# Design review: a helical minibinder for an Aureispira DUF4783 protein

This site mixes two kinds of chemistry. Its β-strands expose aromatic and aliphatic side chains among acidic and basic ones, so a binder has to cover nonpolar surface while accommodating charges of both signs. The target is a DUF4783 domain-containing protein from Aureispira, and the sequence may represent just one domain. Every structure and binding outcome here comes from computation, not measurement.

Target sequence: MKTLLLLLVATTLYGQPDFKSVISAIKAGNTAGIGAYMDANVEVTVGDKDGIYAKSKAISVVSDFFKEHIPSNCSLVHSGAARDEASYYCIGNLSAKGAQYRVYIFFKKVGGTYLIQEMRFEKE

Starting design, an 84-residue minibinder: EEEEEEEEESEMVERIRDQILIIRRLLRRVKNRSDRRVLRRIKRRLERLLWSYLENGNFSEEEERLFGQLVRVVRAFRRRYLRQ

Two binder helices face the site. On the target, Y89, I91, Y104 and F106 offer packing surface, E43, D50, E118 and E122 are acidic, and R102, K108, R120 and the loop residue R83 are basic. All changes are made in the binder, and each mutant is compared with the working design, meaning the best one so far.

## K43->S

Binder K43, on helix 2, forms a salt bridge with target E118. With serine in its place, predicted affinity falls. The mutant cannot be placed on the target with confidence, so its contacts are unknown, but losing a long, positive side chain is a plausible cause. K43 stays.

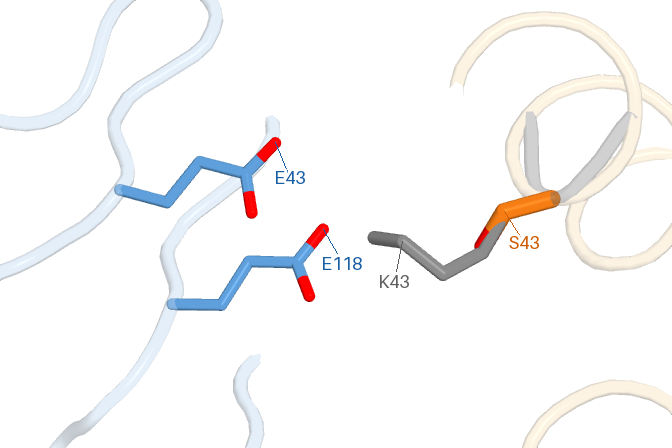
K43->S overlaid on the earlier design's pose near target E43 and E118, with the old side chain gray, the new one orange and target residues blue. Throughout, dashed lines are the polar contacts of just the one model drawn; a bond that most other predictions lack is treated as absent in the text.

## I20->M

On helix 1, I20 only grazes target Y104. Changing it to the more flexible methionine leaves predicted affinity essentially level. The modelled pose is too uncertain to show what methionine touches, and the working design keeps I20.

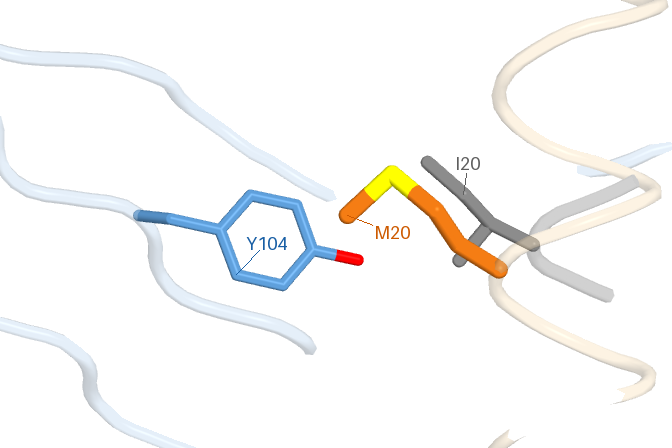
I20->M beside target Y104.

## E14->Q

E14, also on helix 1, has no lasting contact with the target. Glutamine keeps its length but removes its charge, and predicted affinity rises. Q14 packs against target R83, which suggests that a neutral amide settles more readily along this loop. The change enters the working design.

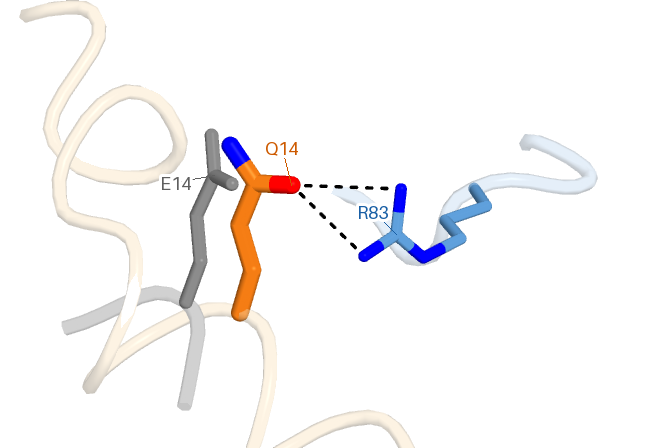
E14->Q beside target R83.

## D18->E

One helical turn along, D18 packs against target R83 and forms a salt bridge with it. Glutamate adds a single methylene, and the predicted effect is strongly negative. No reliable pose emerges. Since the charge is unchanged, the likely issue is geometry: the shorter side chain may hold its carboxylate at just the right distance. D18 is retained.

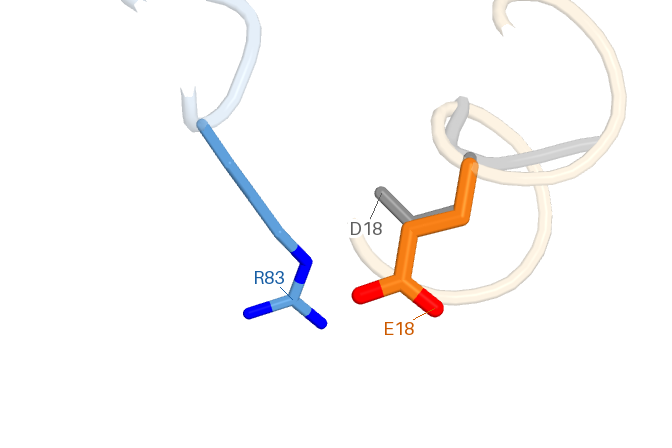
D18->E overlaid on the earlier design's pose, with target R83.

## R17->F

R17 on helix 1 hydrogen-bonds to the backbone of target A81 and rests against target Y89. Predicted affinity rises when it becomes phenylalanine. The ring packs against target A81, A82, S87, Y88, Y89 and F106, and binder L21 now reaches target S87. This largely nonpolar patch probably rewards burial of a ring more than it did the arginine's hydrogen bond. F17 is carried forward.

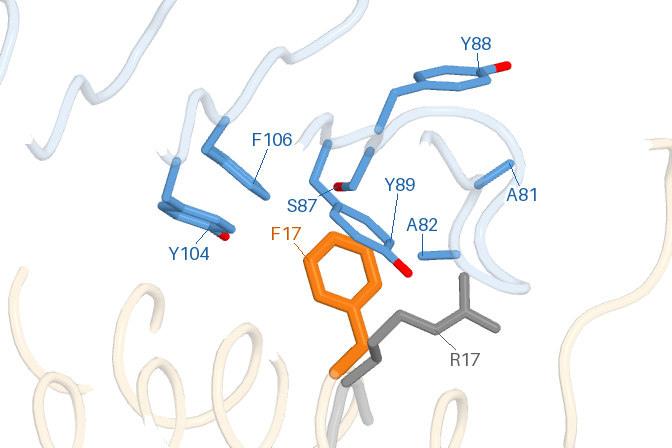
R17->F among target A81, A82, S87, Y88, Y89, Y104 and F106.

## E55->R

E55 on helix 2 pairs with target R102, and arginine reverses its charge. The predicted effect is neutral. R55 finds no steady partner, while binder W51 picks up target V77. The original salt bridge seems to contribute little, or else the added packing offsets its loss. The working design keeps E55.

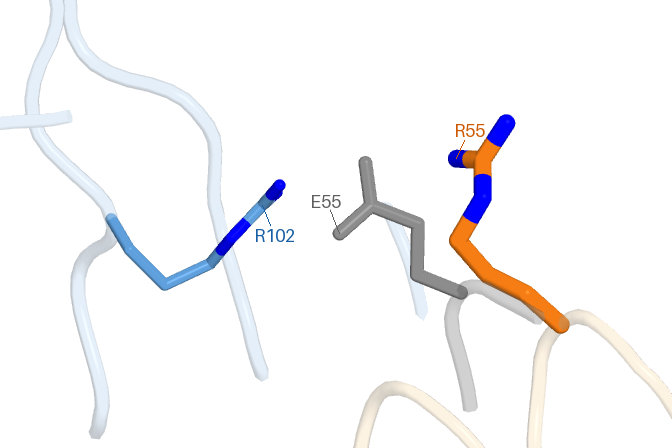
E55->R near target R102.

## K43->E

In the working design, binder K43 bridges to two target glutamates, E43 and E118. Reversing its charge makes predicted affinity fall sharply. The new glutamate does pair with target R120, but both original bridges are gone, and binder F17 and L21 lose some packing. Together with the serine mutant, this suggests that the neighboring acids call for a positive charge here. K43 remains.

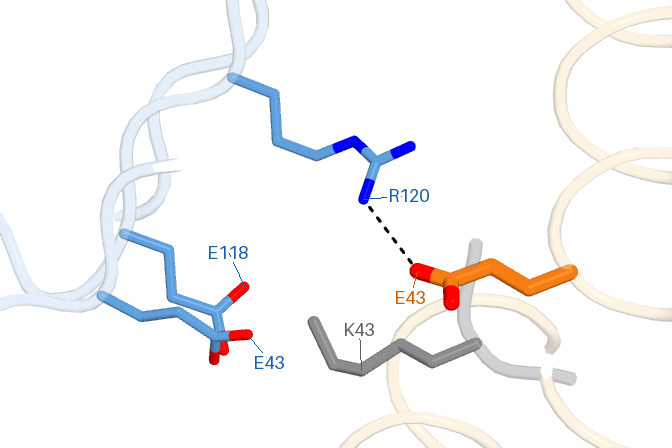
K43->E with target E43, E118 and R120.

## E47->G

E47 on helix 2 has mixed surroundings: it packs against target Y104 and bridges to target R120, yet lies near the like-charged target E118. Glycine removes the side chain, and predicted affinity hardly moves. The G47 backbone hydrogen-bonds to target Y104 and binder R40 gains a bridge to target D50, while F17 and L21 shed some packing. The glutamate's attractions and repulsion may roughly cancel. The change is not adopted.

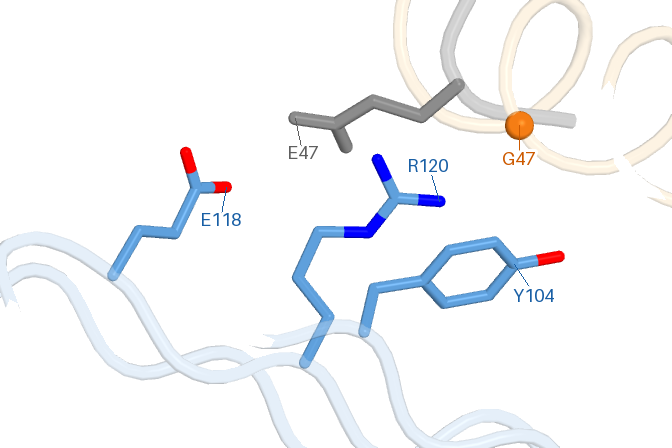
E47->G with target Y104, E118 and R120.

## R28->K

R28 on helix 1 sits close to another positive charge, target K108. With lysine there, the predicted effect is negligible. K28 has no steady contact, and salt bridges reshuffle on helix 2, where R40 gains one and R44 and E55 each lose one. Either the repulsion is weak or these shifts mask its relief. R28 stays.

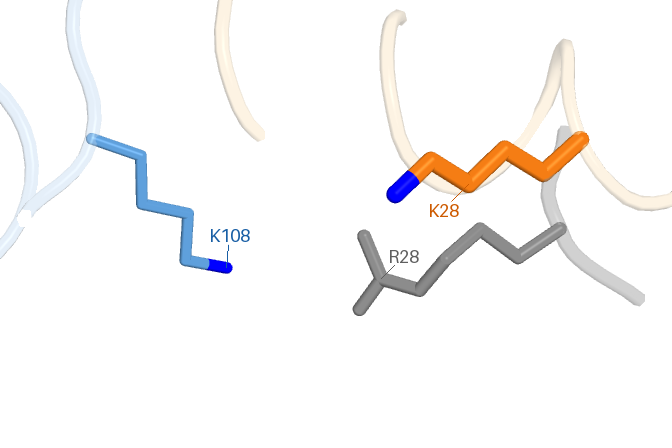
R28->K near target K108.

## E11->Y

E11 on helix 1 forms a salt bridge with target R83. Tyrosine replaces the acid with an aromatic ring, and the predicted effect is negative. Y11 makes no persistent contact with the target. The lost bridge may contribute, though this mutant cannot separate charge from shape. E11 is kept.

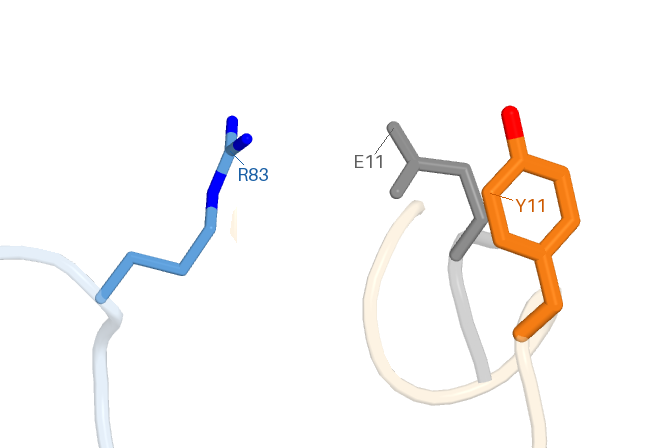
E11->Y near target R83.

## S52->D

Binder S52, on helix 2, has no regular partner on the target. Changing it to aspartate makes predicted affinity rise substantially. D52 forms a salt bridge with target R102. Elsewhere, binder E9 hydrogen-bonds to target Y89 and binder R40 bridges to target D50. The gain plausibly comes from giving an unused position a complementary charge, perhaps helped by better seating of the whole binder. D52 joins the working design.

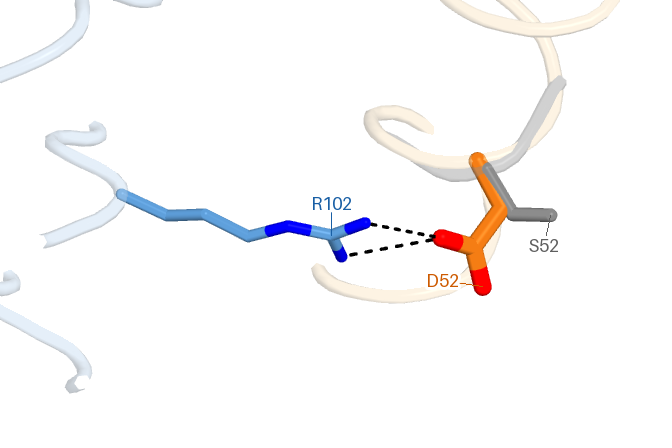
S52->D beside target R102.

## R24->Y

R24 on helix 1 does two jobs, packing against target F106 and bridging to target E118. With tyrosine, predicted affinity falls. The ring still lies against target F106, but the bridge is gone, as are the contacts of binder F17 with target S87 and binder L54 with target I91. Packing alone apparently cannot replace the arginine, which stays.

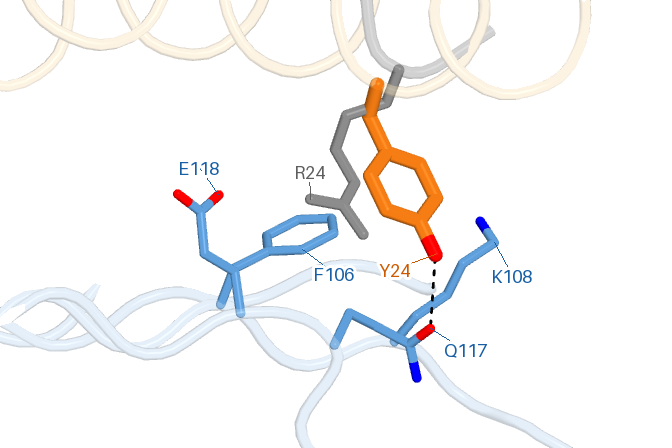
R24->Y with target F106, K108, Q117 and E118.

## E11->D

Here E11, the partner of target R83, is shortened by one methylene. The predicted effect is large and negative. D11 still bridges to target R83, although binder E9 loses its hydrogen bond to target Y89. These contacts do not explain so big a drop. Aspartate does worse than tyrosine, so the bridge alone cannot account for the preference for glutamate. The working design is unchanged.

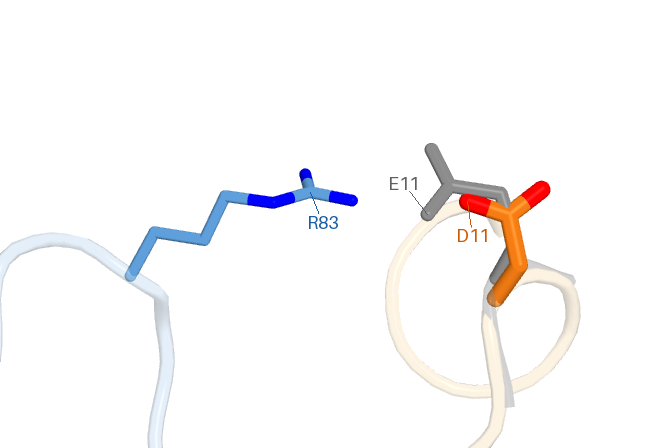
E11->D near target R83.

## R40->Y

R40 on helix 2 bridges to both target E43 and target D50. The predicted effect of tyrosine is negative. Y40 merely brushes target E43 and I52, so the mutant gives up two charge pairs for very little packing, which probably explains the loss. R40 is retained.

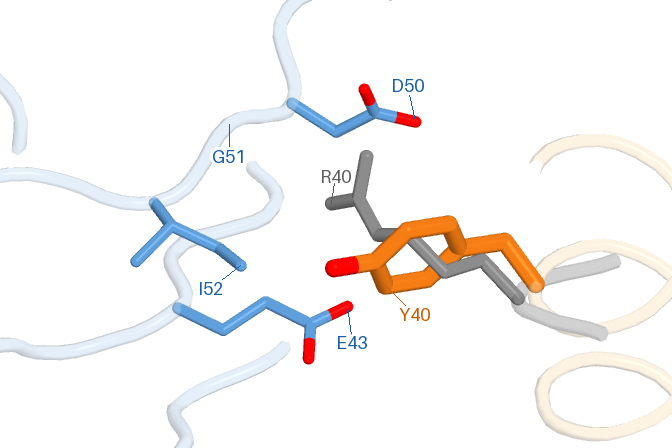
R40->Y with target E43, D50, G51 and I52.

## R24->N

Asparagine puts a short, neutral amide in place of R24, which contacts target F106 and E118. Predicted affinity falls steeply. N24 holds on to neither partner, and binder R40 loses its bridge to target E43. Tyrosine at least preserves the packing, which may be why it costs less. R24 stays.

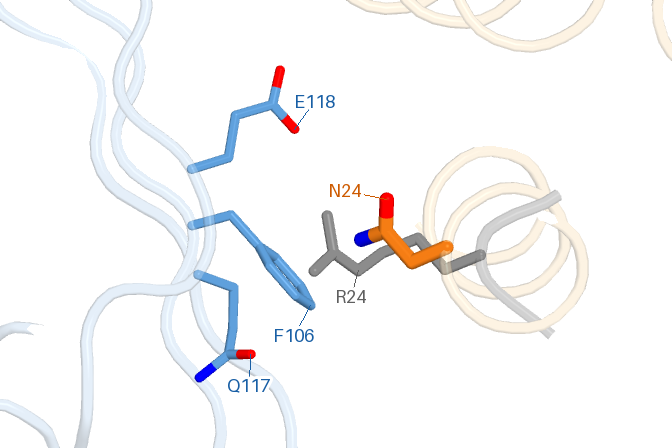
R24->N with target F106, Q117 and E118.

## R24->S

Serine offers a still smaller side chain where R24 meets target F106 and E118. The predicted effect is strongly negative. S24 makes no steady contact. Binder I20 and E47 now touch target F106 and binder W51 touches target Y104, but L21 loses its packing and E9 its hydrogen bond. All three substitutions suggest that this position needs both reach and positive charge, and the arginine is kept.

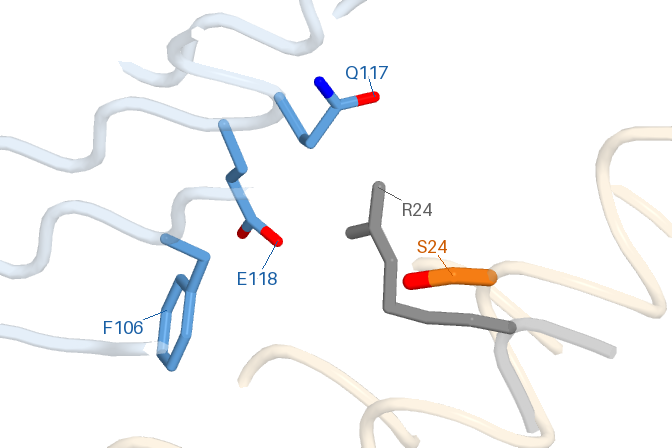
R24->S with target F106, Q117 and E118.

## V13->F, E47->I and W51->F

This mutant makes three changes together. V13 on helix 1 is only just in contact with target Y89. On helix 2, E47 packs against target Y104 and bridges to target R120 while lying near target E118, and W51 covers target I91, G92, N93, R102 and V103. Predicted affinity rises.

F13 packs against target H78, I47 against target Y104 and R120, and F51 against target I91, R102, Y104 and E122. Binder L50 also reaches target Y104, L21 meets target A82, and R24 hydrogen-bonds to target Q117. Among the losses are the E9 hydrogen bond and the bridge from D52 to target R102. Better nonpolar coverage around target Y104 is a reasonable explanation, but no single change can be credited. All three are carried forward.

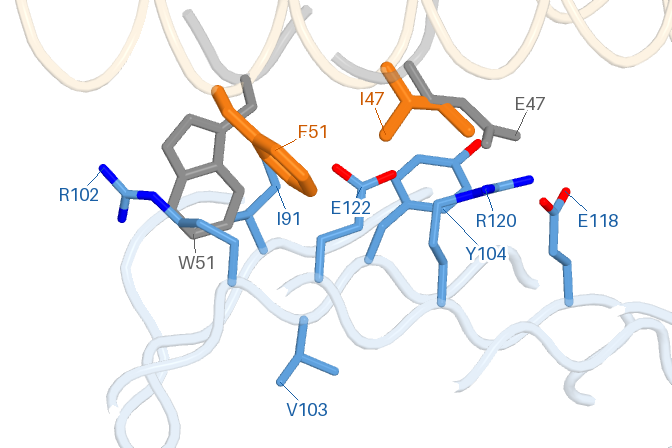
W51->F and E47->I with target I91, R102, V103, Y104, E118, R120 and E122.

## F17->Y

F17 lies against target A81, A82, S87, Y88, Y89 and F106. Tyrosine adds a hydroxyl to the ring, and predicted affinity falls. Y17 keeps most of the packing and hydrogen-bonds to target S87 and the backbone of target Y88, while binder R24 loses its bond to target Q117. The new bonds may not repay the cost of stripping water from the hydroxyl, which fits phenylalanine's advantage over arginine as well. F17 stays.

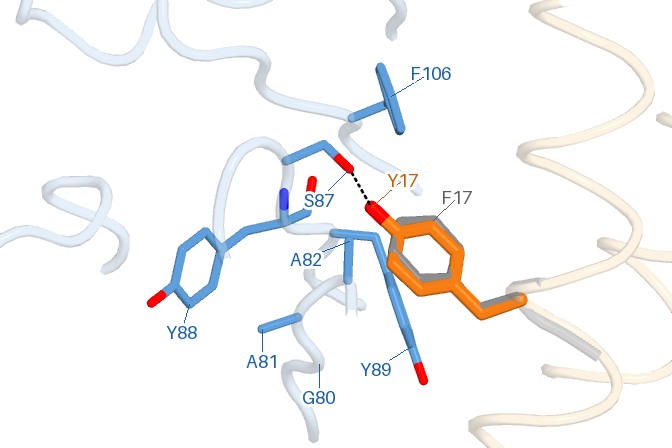
F17->Y among target G80, A81, A82, S87, Y88, Y89 and F106.

## The resulting design

The best design overall carries V13->F, E14->Q, R17->F, E47->I, W51->F and S52->D. Its predicted affinity is far above that of the starting design, and its interface is modelled with confidence.

Final sequence: EEEEEEEEESEMFQRIFDQILIIRRLLRRVKNRSDRRVLRRIKRRLIRLLFDYLENGNFSEEEERLFGQLVRVVRAFRRRYLRQ

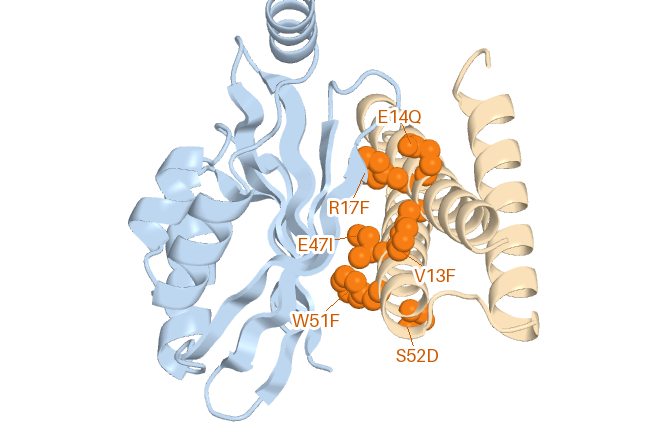
The whole final complex, with the target pale blue, the binder pale orange and the side chains that differ from the start as orange spheres.

## What this target wants

The predictions favor a nonpolar center bordered by well-placed charges. Binder position 17 suits an aromatic ring without a polar tip, set against target Y89 and F106. Binder F13, L21, I47, L50, F51 and L54 extend that cover across target H78, I91, Y104 and F106, although the support for F13, I47 and F51 is only as a group.

Around this center, the predictions favor long, positive side chains facing the target's acids: binder R24 at target E118, R40 at target E43 and D50, and K43 at target E43 and E118. Near target R83, they favor aspartate at binder position 18, glutamine at 14 and glutamate at 11. Aspartate at binder position 52 brings a large predicted gain, but neither its bridge to target R102 nor that of E11 to target R83 persists in the final model, so their roles are less certain. The changes tried at binder positions 20, 28 and 55 make little difference.

The modelled results argue against removing the positive charge at binder positions 24, 40 or 43, adding a hydroxyl to the ring at 17, or treating aspartate and glutamate as interchangeable near target R83, where one methylene in either direction carries a large predicted cost.